Interviewer: Which surface of the target does the binder cover?

Designer: A largely hydrophobic helix and the neighboring strands of TusD, a sulfurtransferase complex subunit. The binder is a nanobody. All structures and binding changes here are computed predictions, not measurements.

Interviewer: The target sequence is: MNYLINVTAPPSSQTSLSALRFCQALLKKGHNISRVFFYGDGVYNANSLLSPPTDENNMEQLWRDFGGNEQVELVVCIAAAVRRGLLNEEEAKRYNKPASNIQAPFIVSGLGQMIEGAVLADRSLTFS

The starting nanobody is: QVQLVESGGGLVQAGGSLRLSCAASGRLEDIDLVGWFRQAPGKEREFVAVVSWKGDDTDYAHSVKGRFTISRDNAKNTVYLQMNSLKPEDTAVYYCAVLKPGASDRYRLYWGQGTQVTVSS

Modelled complex:
């Protein structure tokens, strides 16, 4: 099956880690994931500046490694990200900001791509 | 479950305007996104506009940005598409869609039956 995974849970929530482990289990079972879409407070999972204590998970690092290792597209809702102070290099230039905090492999896209993905997927799941 | 009824379609000359309405009824809890799609004859259904049900996040297809505006009135459970500067290529059946949990709590798209928009040159 082809899955669209939406994450609205922030990195501080155990639900974000549960979503990651569910994605790993789906791929082990031979399913496909078209993308993982971070929306609402879920956009904080893409924050490259997260610096938790060394005995805690860095959810940005875990998601980044997952997307790179499994060739799964990691998409951040641009409107939700910008409102929360999360910018890639392009958006930092566009808004005339001195820094960016979203890096590859995370890409930004709009809510249109999320709702279009829901049309095309066999299943959509949201982790909140 | 949720039911969607579109209205406001019709025939209009190029450069004209129309306002589409999508009235939602039935099971309205936990709606996440509401949007408009369109399908021209012989073409795939394509995204037009979307708004979050709570909050003010919107997005538009590039082909309609600056001409179309999506809005909602949650007191009336209604979503609008204001279409200005209409072009013949906007001719299509316009569908309202809602993204919400289904019976199994999995998120699904629910569709209206559509309303025809025809833009003459």
């Amino acid at each position: 099956m082809n899955y669209l995974i939406n994450v609205t849970a922030p990195p501080s929530s155990q639900t974000s880690l549960s979503a990651l482990r569910f994605c790993q289990a789906l791929l082990k079972k031979g399913h496909n994931i078209s993308r993982v879409f971070f929306y609402g407070d879920g956009v904080y999972n893409a924050n490259s500046l997260l610096s938790p204590p060394t005995d805690e998970n860095n959810m940005e690092q875990l998601w980044r490694d997952f997307g790179g290792n499994e060739q799964v597209e990691l998409v951040v809702c641009i409107a939700a990200a910008v409102r929360r102070g999360l910018l890639n290099e392009e958006e930092a230039k566009r808004y005339n900001k001195p820094a960016s905090n979203i890096q590859a492999p995370f890409i930004v896209s709009g809510l249109g791509q999320m709702i279009e993905g829901a049309v095309l997927a066999d299943r959509s799941l949201t982790f909140s | 479950q949720v039911q969607l009824v579109e209205s406001g379609g019709g025939l209009v000359q190029a450069g004209g305007s129309l306002r589409l309405s999508c009235a939602a009824s039935g099971r309205l809890e936990d709606i996440d996104l509401v949007g408009w799609f369109r399908q021209a004859p012989g073409k795939e259904r394509e995204f037009v506009a979307v708004v979050s049900w709570k909050g003010d996040d919107t997005d538009y297809a590039h082909s309609v940005k600056g001409r179309f505006t999506i809005s909602r009135d949650n007191a009336k459970n209604t979503v609008y598409l204001q279409m200005n500067s209409l072009k013949p290529e906007d001719t299509a059946v316009y569908y309202c869609a809602v993204l919400k949990p289904g019976a199994s709590d999995r998120y699904r798209l629910y569709w209206g039956q559509g309303t025809q928009v025809t833009v003459s040159s």

Numbering sequentially along each chain, where do they meet?

Designer: Binder residues L33, F37, F47, V50, L109 and W111 cover the target helix around L111, M114, I115 and V119. Binder D57 forms a salt bridge with target R83, and CDR3 runs beside the target's C-terminal strand. Each round modifies the parent, the best design so far.

Interviewer: Could D32L+L33N give the binder a tighter hold on the target?

Designer: No, the predicted hold is looser, so the parent stays. In CDR1, L33 rests against target L111, M114 and I115, while D32 only grazes the surface. The variant cannot be placed reliably. A polar asparagine probably suits that greasy patch poorly, though the replacements are not separated.

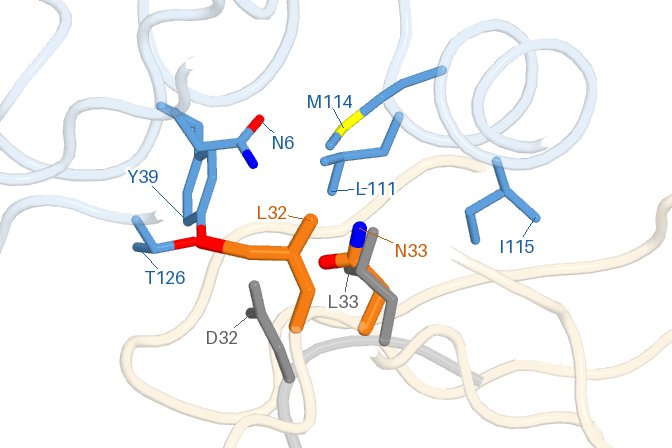
D32L+L33N, with old side chains gray, new ones orange and target residues, including Y39, L111, M114 and I115, blue. Each close-up shows one of several predicted models, with close polar atoms joined by dashes; the description keeps to bonds found in a majority of the models.

Interviewer: Suppose I say D105R would impair recognition of the target. True?

Designer: Not true; predicted recognition improves greatly, and this becomes the parent. In CDR3, D105 has no lasting contact, whereas R105 makes a backbone-to-backbone hydrogen bond with target T126 and lies against F127. Binder D57, L99 and P101 gain contacts too, although L109 leaves target I115. The replacement appears to seat the loop along the strand.

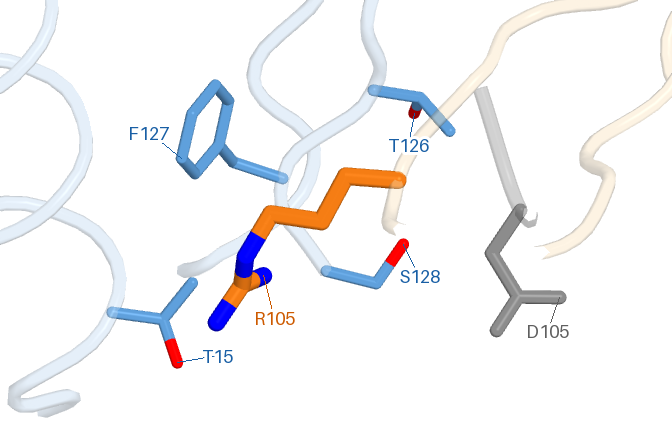
D105R near target T126, F127 and S128, with the old binder laid onto the new pose.

Interviewer: Can R105D+R106Q be regarded as beneficial for engagement?

Designer: No, it is predicted to be highly detrimental and is dropped. In CDR3, Q106 hydrogen-bonds to target R123, where R106 only skims the strand. But D105 gives up target T126 and F127, and binder Y107 loses target N6. Undoing the previous gain probably outweighs the new bond.

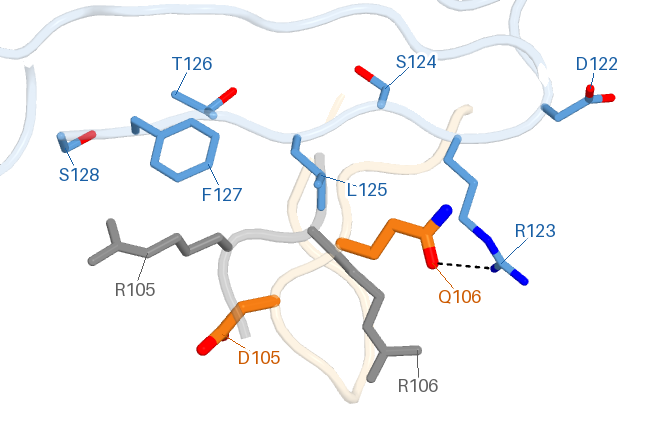
R105D+R106Q beside target R123, L125, T126 and F127.

Interviewer: With R105G+L109I, would you call the result a stronger or weaker binder?

Designer: Much weaker, by prediction, so the parent stands. Further along CDR3, I109 meets target V119 just as leucine does. G105, however, loses the backbone bond to target T126 and the contact with F127. Glycine's flexibility and missing side chain make it the likelier cause.

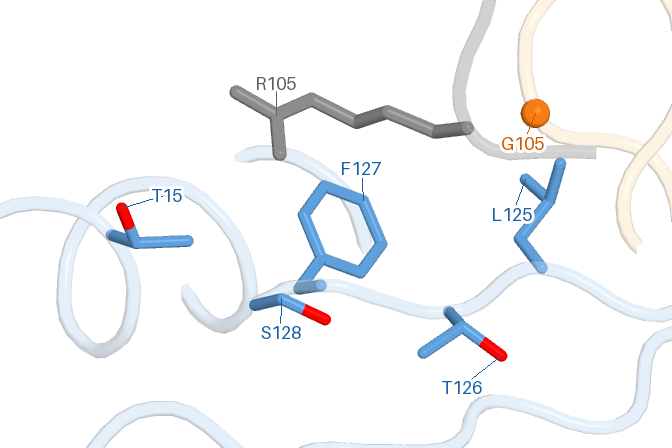
R105G beside target L125, T126 and F127.

Interviewer: Could L33I+S104V tighten the hold?

Designer: No, the modelled hold is far looser, and neither is kept. S104 in CDR3 only brushes target L125, while binder L33 sits on the helix. No dependable arrangement emerges for the variant. Isoleucine is hydrophobic but branches nearer the backbone, so shape may matter at 33, though the valine could also disturb CDR3.

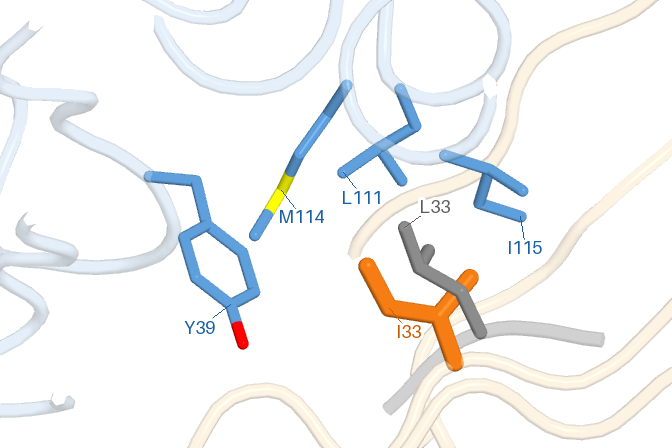
L33I with target Y39, L111, M114 and I115.

Interviewer: G55D+Y107L would impair recognition. True?

Designer: Not true; recognition is predicted to improve, and both enter the parent. In CDR3, L107 keeps tyrosine's backbone bond to target S124 and its contacts with L125 and T126, while giving up N6 and M114. In CDR2, D55 lightly meets target R83, where glycine has no stable contact. A more compact fit on the strand or a charge attraction could explain the gain.

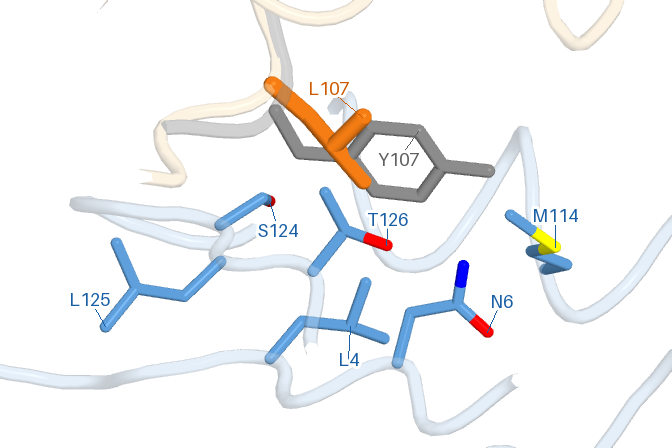
Y107L among target N6, M114, S124, L125 and T126.

Interviewer: Is D32L+P101R beneficial for engagement?

Designer: Yes, the prediction is beneficial, and the pair carries forward. R101 in CDR3 reaches target T126, where this parent's proline makes no consistent contact. Binder position 32 trades a glancing touch on target Y39 for one on M114, and binder D57 gains a hydrogen bond to target Y39. Neither replacement earns sole credit, but tolerance of D32L here points to L33N as the first round's problem.

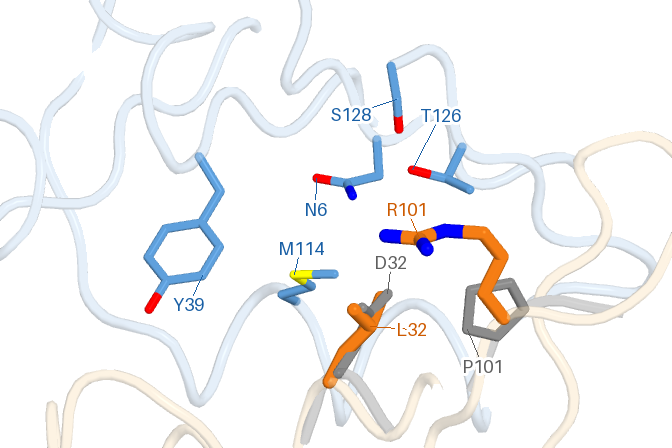
D32L+P101R with target Y39, M114 and T126.

Interviewer: Would S52T+L99I make a stronger or weaker binder?

Designer: Weaker, as modelled, so the parent remains. In CDR2, T52 exchanges serine's hydrogen bond to target Y39 for packing against Y39 and L111. In CDR3, residue 99 shifts from target A118 to I115. Binder R101 gains a bond to target S128, but binder L33 and L109 lose target L111 and A118, respectively. The branching may nudge these neighbors out of place.

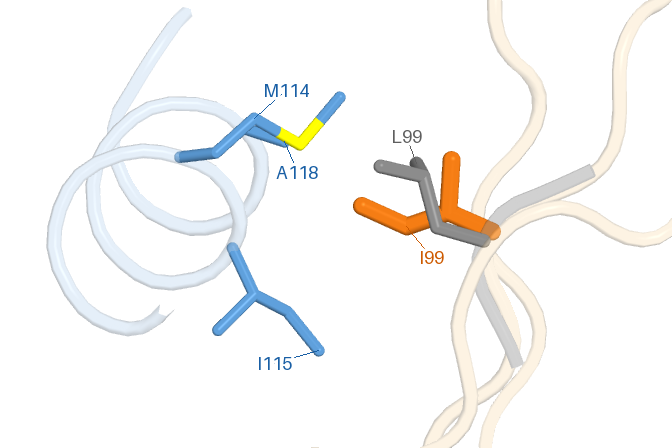
L99I beside target M114, I115 and A118.

Interviewer: Could S52A alone give a tighter hold?

Designer: No, the predicted hold stays similar, and serine is retained. Alanine lacks the hydroxyl that bonds to target Y39 and only grazes Y39 and L111. That hydrogen bond therefore seems dispensable, and its loss is unlikely to explain the previous round.

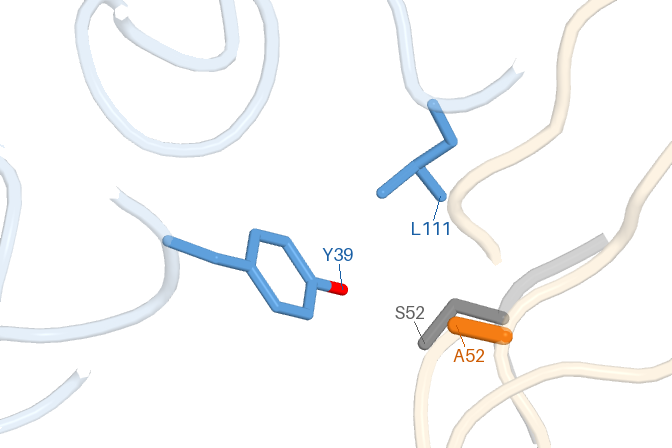
S52A near target Y39 and L111.

Interviewer: S52Q+L107Y would impair recognition. True?

Designer: True, predicted recognition suffers badly, and the pair is discarded. Q52 still bonds to target Y39 and presses against it, but binder D55 and D57 lose their bonds to that tyrosine. Y107 keeps the backbone bond to target S124 and adds bonds to N6 and T126, while losing L125. The larger side chains may disrupt more than their new bonds repay.

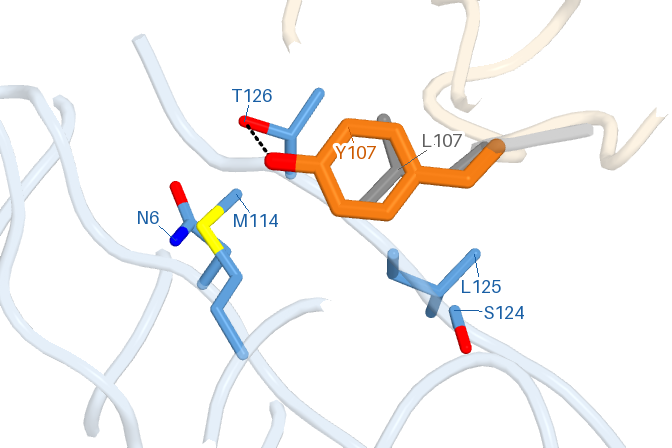
L107Y among target N6, M114, S124 and T126.

Interviewer: Can L33F+S52P be considered beneficial for engagement?

Designer: No, it is computed to be very detrimental, leaving the parent unchanged. The parent's L33 fits against the target helix and its S52 bonds to target Y39, but the variant's placement is too uncertain to read contacts. Phenylalanine may crowd the helix, proline may distort CDR2, or both.

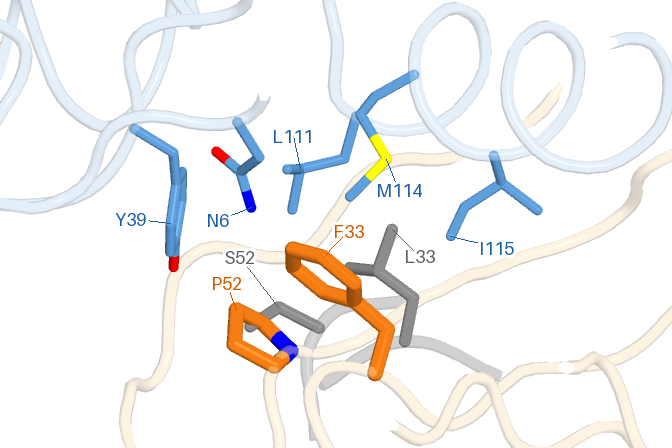
L33F+S52P with target Y39, L111, M114 and I115.

Interviewer: If D55S were made, would the binder be stronger or weaker?

Designer: Neither; expected binding is comparable, and D55 stays. Aspartate hydrogen-bonds to target Y39 in this parent, whereas serine scarcely reaches it. With binder S52 and D57 also bonding to that tyrosine, this link may be redundant.

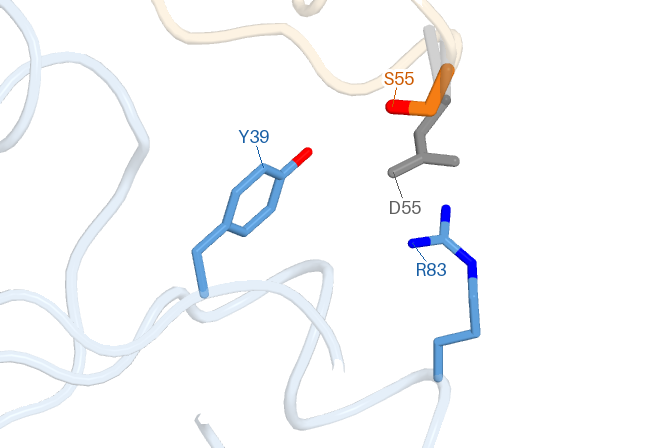
D55S near target Y39 and R83.

Interviewer: Could R101Q+R105Q tighten the hold?

Designer: No, the computed hold is similar, so the arginines remain. Q101 still touches target T126, and Q105 preserves the backbone bond to target T126 and the contact with F127, though binder L109 loses target A118. This suggests that neither position needs a positive charge.

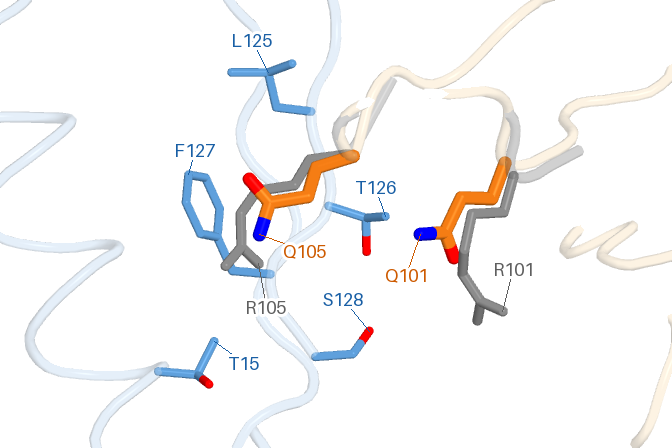
R101Q+R105Q beside target T126, F127 and S128.

Interviewer: S52D+D55V would impair recognition. True?

Designer: Not true; predicted recognition stays steady, and the parent is kept. D52 maintains the hydrogen bond to target Y39 and adds packing there, while V55 loses its predecessor's bond and makes only faint contact. This part of CDR2 seems to accept varied chemistry.

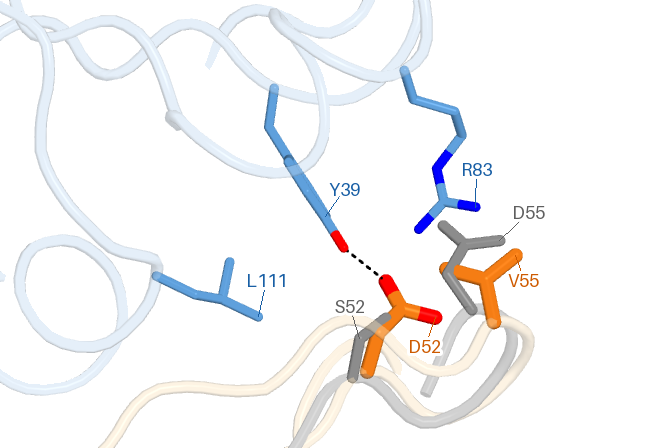
S52D+D55V with target Y39, R83 and L111.

Interviewer: Can R101N+R105Y be regarded as beneficial for engagement?

Designer: No, it is predicted to be detrimental and is set aside. N101 still meets target T126, and Y105 retains the backbone bond and the contact with target F127. Binder L109 loses target A118, but that also happens with the harmless glutamines, so the contacts do not explain the decline.

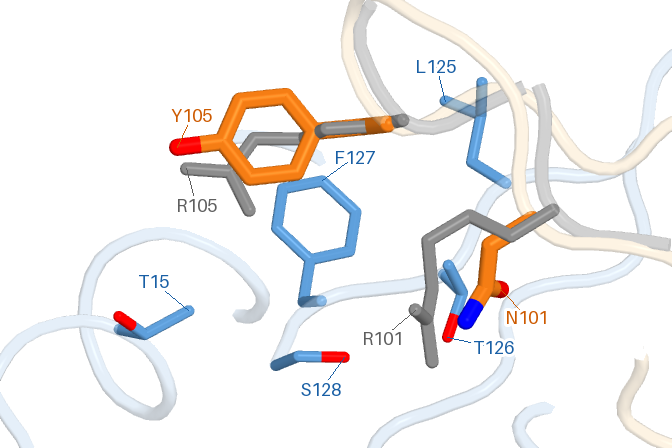
R101N+R105Y beside target T126, F127 and S128.

Interviewer: Which design comes out best overall?

Designer: The one carrying D32L+G55D+P101R+D105R+Y107L. It is predicted to bind far better than the start, with a confidently modelled interface.

Its sequence is: QVQLVESGGGLVQAGGSLRLSCAASGRLEDILLVGWFRQAPGKEREFVAVVSWKDDDTDYAHSVKGRFTISRDNAKNTVYLQMNSLKPEDTAVYYCAVLKRGASRRLRLYWGQGTQVTVSS

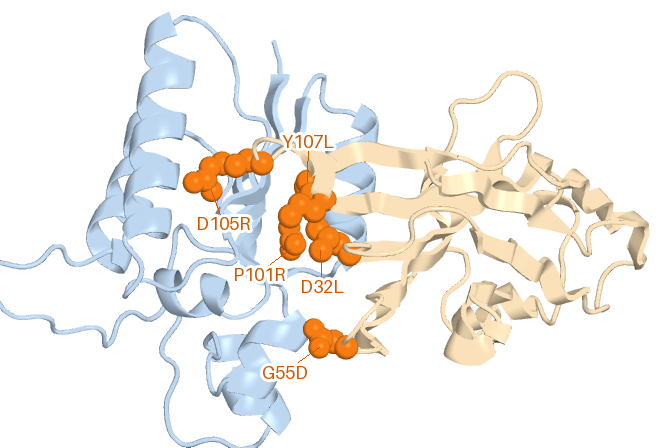
The whole final complex, with the target pale blue, the binder pale orange and side chains that differ from the start as orange spheres.

Interviewer: What does this target want from a binder?

Designer: The predictions favor a hydrophobic cover over its helix and backbone pairing along its strand. Binder L33, F37, F47, V50, L99, L109 and W111 supply the cover. Beside it, binder D57 pairs with target R83, and binder D59 bonds to the backbone of target L111 and G112, though neither aspartate is varied. Leucine looks safest at 33: asparagine, isoleucine and phenylalanine each leave the placement uncertain, always alongside another replacement.

Along the strand, binder 105 and 107 pair with target T126 and S124. The predictions favor a long, flexible side chain at 105, arginine or glutamine, with either also acceptable at 101. Aspartate at 105 is the clearest thing to avoid. Paired replacements also argue against glycine or tyrosine there, and for leucine over tyrosine at 107.

Near target Y39, binder 55 is permissive and 52 accepts serine, alanine or aspartate, while threonine, glutamine and proline at 52 appear only in losing pairs. Extra side-chain hydrogen bonds alone are a poor guide to predicted binding; preserving the helix cover and the fit along the strand appears to matter more.